The target was an ATP-dependent zinc protease from Nevskiaceae.

Target sequence: MVLPALGWREWVSLPGLGIRQIKAKVDTGARTSAIHAVRIERPSPKRVRFAVRPLQKSTEEIWCEAELIDERWVSDSGGHRELRPVIHTPLILGPHRWQIEVTLTARDNMLFRMLLGRTALEDRYVVDPAASFLMGKRK

Starting nanobody (numbered sequentially, not by an antibody scheme): QVQLVESGGGLVRTGGSLRLSCAASGSVFDLAVFKWYRQAPGLQREWIATIQKYDYVTYASSVEGRFTGSRENEETVYLYLNNLEPEDTAVYYCEVFPTDTGDVYWGQGTQVTVSS

Predicted structure:
Amino acid sequence: MVLPALGWREWVSLPGLGIRQIKAKVDTGARTSAIHAVRIERPSPKRVRFAVRPLQKSTEEIWCEAELIDERWVSDSGGHRELRPVIHTPLILGPHRWQIEVTLTARDNMLFRMLLGRTALEDRYVVDPAASFLMGKRK
Amino acid sequence: QVQLVESGGGLVRTGGSLRLSCAASGSVFDLAVFKWYRQAPGLQREWIATIQKYDYVTYASSVEGRFTGSRENEETVYLYLNNLEPEDTAVYYCEVFPTDTGDVYWGQGTQVTVSS
């Protein structure tokens, strides 16, 4: 079976979080996907509430709420450790929809608000490092 | 399928106020995300407000403090336009992301014209 290709960055939707479009970097160096949250709150032990700024040039914030599946220590490439909430949420990428596991990071990523890690992509896609937005343009 | 109908536009004087409404027909849930955009002649559409469940609303800086968004129920949102200026003249569009299919729906727009 030939897998479809992704560019190194793609537009995705996160419908369970109310995010119509967010630019994601494909990050094969990371196991688990990540979303940058500008604010993270714990309204209860099993719930996380957080704000995302999906578009780099917009001040729009989308408030999201999800079940807290886990909390996980994650080290970044600079060696800093962060305790991150973990959620499950549906992802839409081109014509495909499936559940992914995502960590919520408070650390700023000025270029990308979302990273797609290996668990989201394995057995689904290959990556073309020279291409962008193969699964569709910004809506 | 969702259809949106905007209403409430019109002609007002500088300093005046209007209430725009956006009503969805079809299945829309409390998780749906409504947005308001506007488009002045010759310009690209400008995001102006996002309205979510629990009356959480975010605004573009150009309208913050003057415009107020609210959600009446799962299917209807309002945008209160206060202290209007001629540069607010535009067609105002409502968008909804119902969060069930990934589809996005737009209304036909409602004209707001602000005169001196």

All structures and effects described here came from computational prediction, and binding was never measured.

The first candidate, K35T in CDR1, was predicted to leave binding about the same. K35 had formed a salt bridge with target E60 but also sat near the like charge of target R20. Threonine only grazed E60, so losing an attraction and a repulsion together may have evened out. The starting design remained the running best.

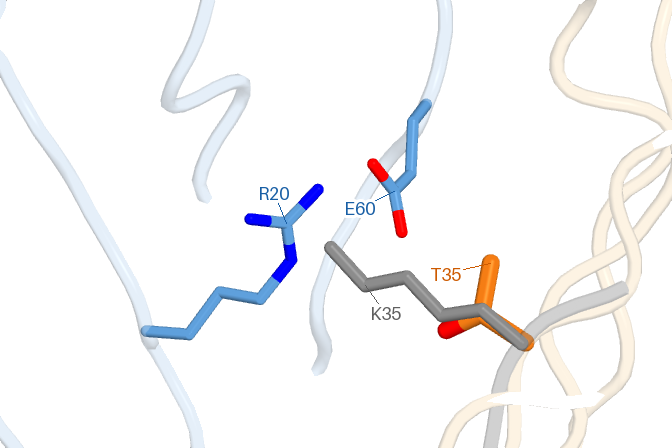
K35T beside target R20 and E60, with the old side chain in gray, the new one in orange and target residues in blue. Each close-up shows one of several predicted models, with close polar atoms joined by dashes; the discussion ignores those that don't recur across predictions.

T58L, in CDR2, was predicted to impair binding severely. T58 had rested against target E61 and hydrogen-bonded to its backbone. Leucine touched target E60 and E61 but had no hydroxyl for that bond, and binder T50 lost its packing against E60. A larger, nonpolar side chain seemed ill suited to this acidic loop.

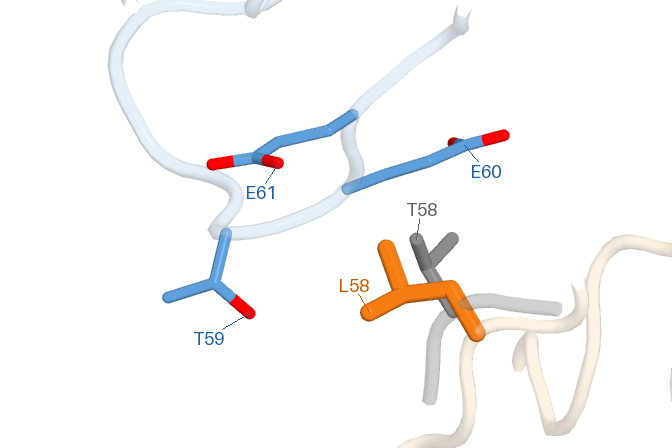
T58L with target T59, E60 and E61.

Q52F, also in CDR2, was predicted to impair binding greatly. The glutamine had lain against target I62 and hydrogen-bonded to the backbone of target W63, which a phenyl ring cannot do. The model could not place the variant reliably, so its contacts were unknown.

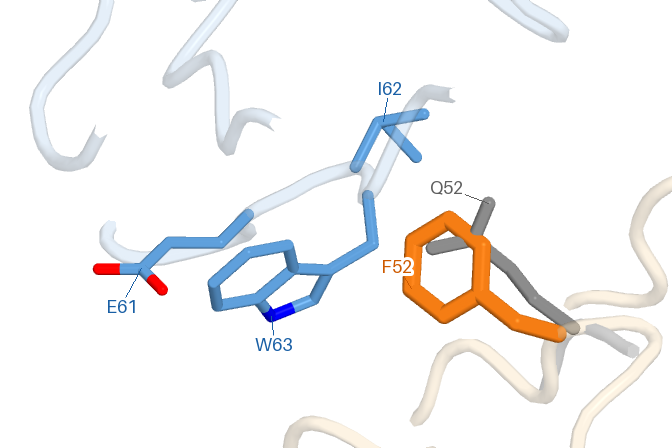
Q52F, laid onto the earlier design's pose, with target E61, I62 and W63.

With F97Y in CDR3, predicted binding was essentially unchanged. Tyrosine covered the same target residues as phenylalanine (P15, G18, I19 and R20), although binder E95 no longer packed against R20. The ring apparently did the work and the hydroxyl offered no advantage, so F97 stayed.

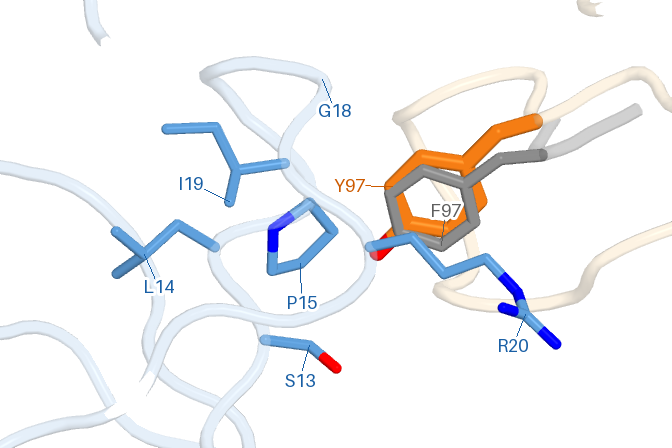
F97Y with target S13, L14, P15, G18, I19 and R20.

Q52W was predicted to impair binding sharply, and it yielded no trustworthy pose. Like phenylalanine, tryptophan may have been too bulky and rigid to reproduce the glutamine's fit against target I62 and its bond to the W63 backbone.

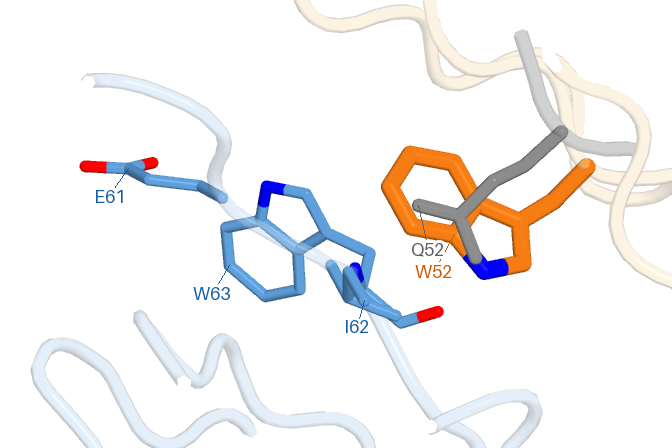
Q52W with target E61, I62 and W63.

D55G, in CDR2, was predicted to improve binding and became the running best. Neither aspartate nor glycine made a lasting contact with the target. Elsewhere, binder K53 gained a salt bridge with target E65, and the backbone of binder Y59 gained a hydrogen bond to target T59. The effect was probably indirect: glycine may have let the loop settle differently, or removing a negative charge may have helped near an acidic surface.

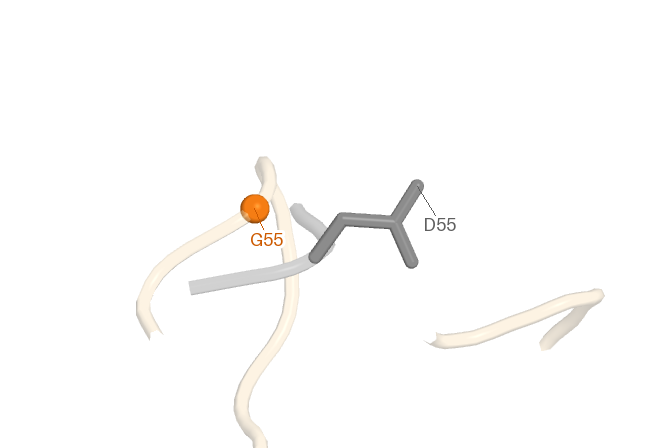
D55G, with no target residue close enough to be drawn.

On the D55G background, Q52T was predicted to impair binding heavily. Glutamine had packed against target I62 and W63 and bonded to the W63 backbone, whereas the shorter threonine hardly reached either. Binder Y54, T58 and T99 picked up contacts, but the K53 salt bridge, the Y59 bond and T50's packing on target E60 were lost. Taken with the aromatic variants, this suggested that the position needed both glutamine's reach and its slim polar tip.

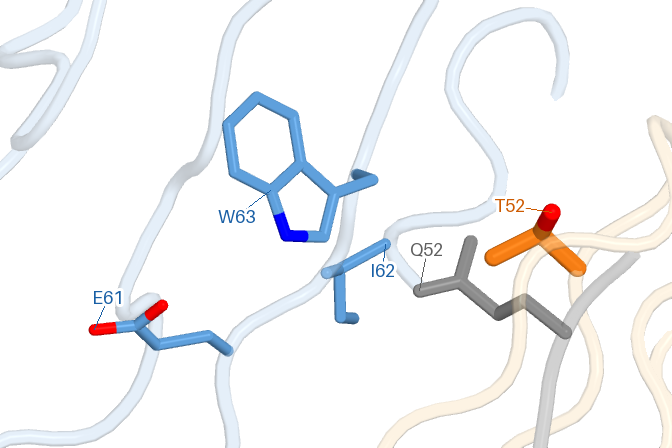
Q52T with target E61, I62 and W63.

A large impairment of binding was predicted for Y56D in CDR2. In the running best, Y56 lay against target W63 and hydrogen-bonded to target R49. Aspartate formed a salt bridge with R49 but gave up W63. Binder K53 traded its salt bridge with target E65 for a bond to the backbone of target G16, and binder T50 and T58 lost packing. The new charge pair evidently did not make up for the ring.

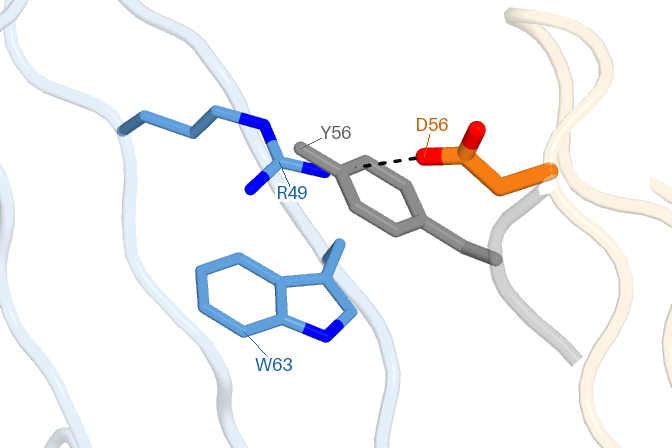
Y56D with target R49 and W63.

F97E was predicted to impair binding drastically, leaving the model without a dependable pose. Although glutamate could in principle pair with target R20, it replaced the ring that had covered target P15, G18, I19 and R20. Since tyrosine had been tolerated, this largely nonpolar patch probably favored an aromatic face over a charge.

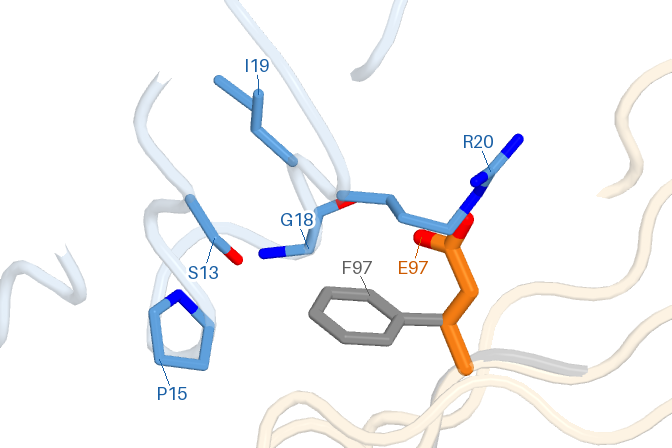
F97E, laid onto the earlier design's pose, with target S13, P15, G18, I19 and R20.

Y56V was predicted to impair binding, though less than Y56D. Valine kept contact with target W63 but could not hydrogen-bond to target R49, and the K53 salt bridge and Y59 backbone bond disappeared. Nonpolar contact alone seemed to supply only part of what tyrosine offered.

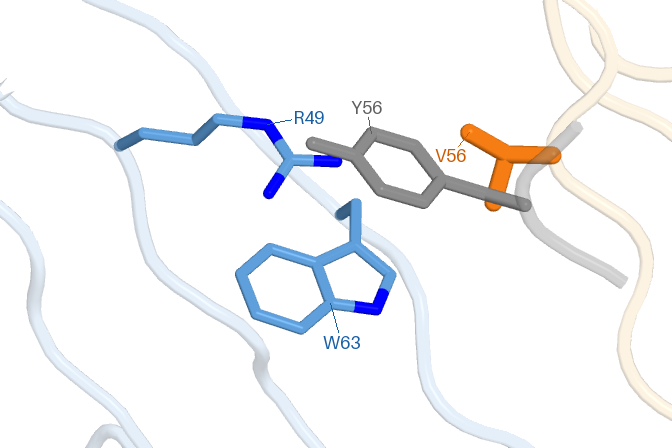
Y56V with target R49 and W63.

Y56R was also predicted to impair binding. Arginine still lay against target W63, but it put a positive charge near target R49 where tyrosine had made a hydrogen bond. The K53 salt bridge, the Y59 bond and T58's packing on target E61 were lost too. Both substitutions that kept the W63 contact fared better than the one that did not, pointing to that packing as tyrosine's larger contribution.

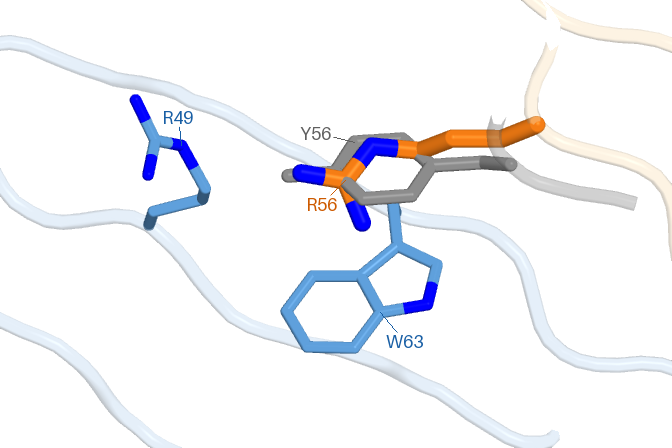
Y56R with target R49 and W63.

The CDR2 charge reversal K53D was predicted to impair binding severely. Lysine had paired with target E65, which an aspartate would be expected to repel. That explanation remained an inference, because the variant's position on the target was uncertain.

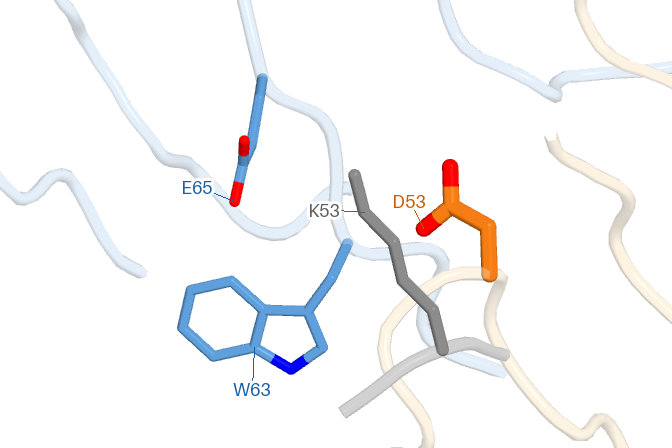
K53D, laid onto the earlier design's pose, with target W63 and E65.

For K35Y, the prediction was a large impairment of binding, with no reliable placement of the nanobody. The mutation removed the salt bridge with target E60 and the like charge near target R20. Threonine had done the same at no evident cost in the starting design, so tyrosine's bulk was the likelier problem.

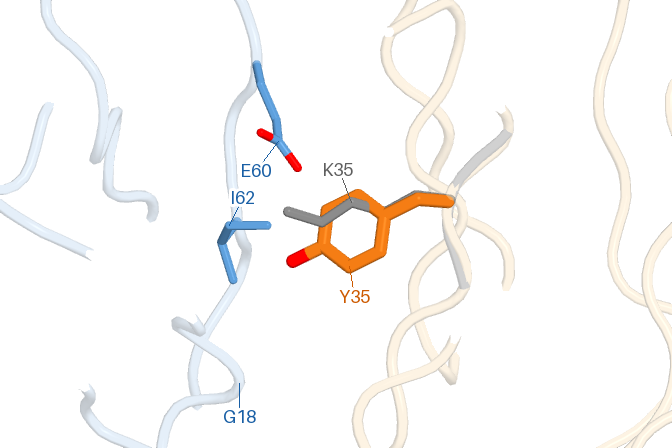
K35Y, laid onto the earlier design's pose, with target G18, E60 and I62.

T58S was predicted to improve binding, and it joined D55G in the running best. After D55G, T58 had packed against target E61 without its original hydrogen bond. Serine restored that bond to the E61 backbone and touched target E60. Binder W47 gained contact with target T59 and binder P98 with target P15, while binder D100 lost its backbone bond to target R97. Shedding a methyl group may have let the hydroxyl approach more easily.

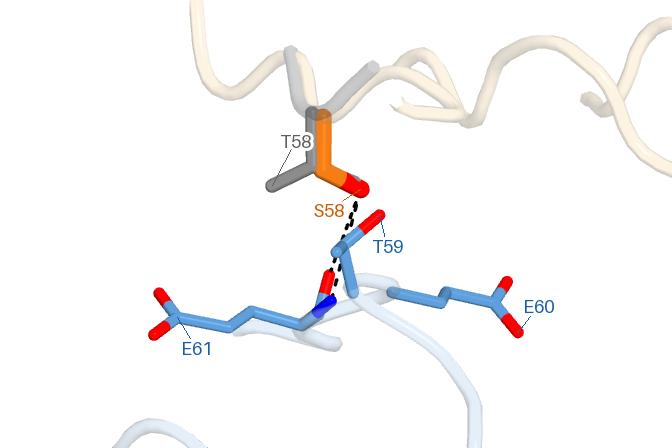
T58S with target T59, E60 and E61.

V104A, in CDR3, made no clear difference to predicted binding. Alanine still touched target R20, as valine had, although binder E95 lost its packing on R20 and binder P98 its contact with target P15. The extra bulk of valine appeared to matter little, and the running best kept V104.

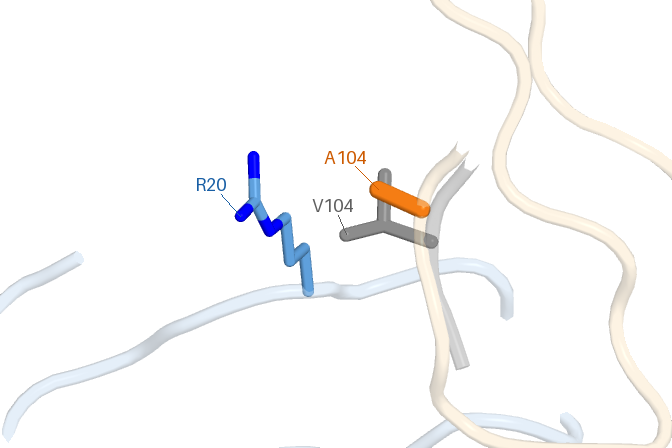
V104A with target R20.

S58L was predicted to impair binding greatly, and the model found no convincing pose. Serine's hydrogen bond to the backbone of target E61 was unavailable to leucine. Leucine had now fared badly in two backgrounds, supporting a preference for a small hydroxyl side chain here.

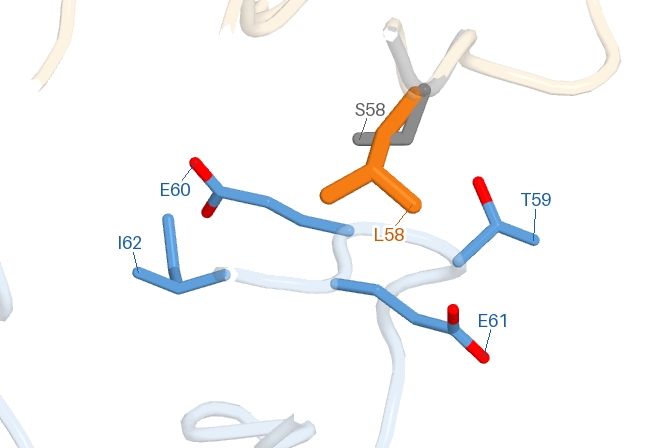
S58L, laid onto the earlier design's pose, with target T59, E60, E61 and I62.

P98L, in CDR3, was predicted to improve binding and was carried forward. Proline had packed against target P15, which leucine only brushed, so direct contact did not explain the gain. The backbones of binder D100 and T101 each gained a hydrogen bond to target R97, while binder Q52 lost its packing on target W63. Releasing proline's constraint may have let CDR3 adopt a better-fitting shape.

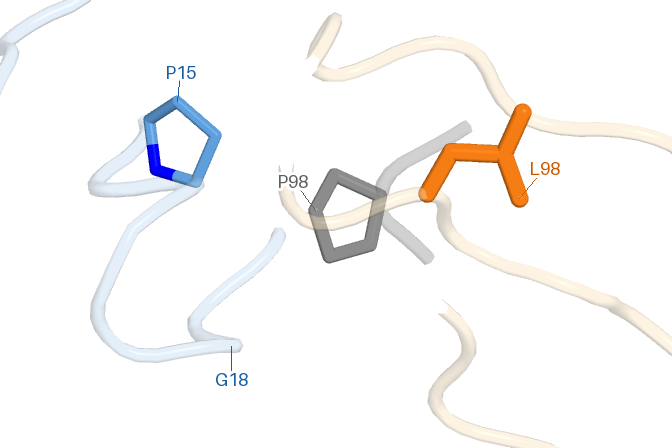
P98L with target P15 and G18.

The best design overall carried D55G, T58S and P98L, and it was predicted to bind far better than the starting nanobody, with a confidently modelled interface.

Final sequence: QVQLVESGGGLVRTGGSLRLSCAASGSVFDLAVFKWYRQAPGLQREWIATIQKYGYVSYASSVEGRFTGSRENEETVYLYLNNLEPEDTAVYYCEVFLTDTGDVYWGQGTQVTVSS

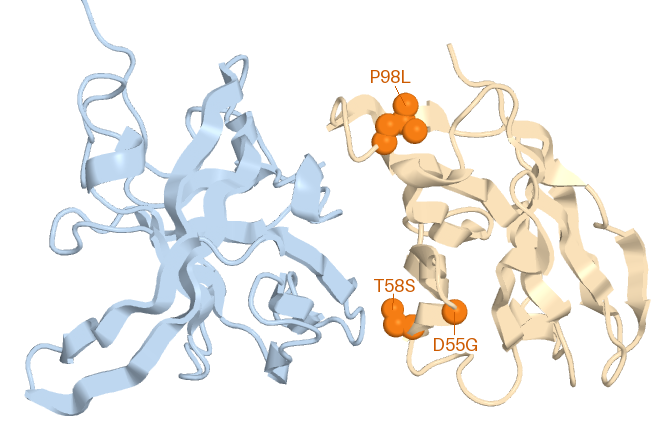
The final complex, with the target in pale blue, the binder in pale orange and the side chains that differ from the start as orange spheres.

Against the target's loop and strand from T59 to W63, the predictions favored precisely sized polar side chains. Binder Q52 and a small serine at 58 bonded to the target backbone, supported by binder W47, T50 and Y59. Tyrosine at 56 both covered target W63 and bonded to target R49. Lysine at 53 was favored over aspartate, although its salt bridge with target E65 was not among the final contacts. Position 35 accepted lysine or threonine.

On the target patch from P15 to R20, the predictions favored an aromatic ring at binder position 97, either phenylalanine or tyrosine. Binder V33 lay against target G18, and binder Y37 and E95 made polar contacts with target R20, though these three were never varied. Position 104 accepted valine or alanine. Glycine at 55 and leucine at 98 were favored despite little or no direct contact, probably through their effects on CDR2 and CDR3.

The predictions disfavored aromatic bulk at binder positions 35 and 52, shortening Q52 to threonine, leucine at 58, acidic residues at 53, 56 and 97, and valine or arginine in place of Y56.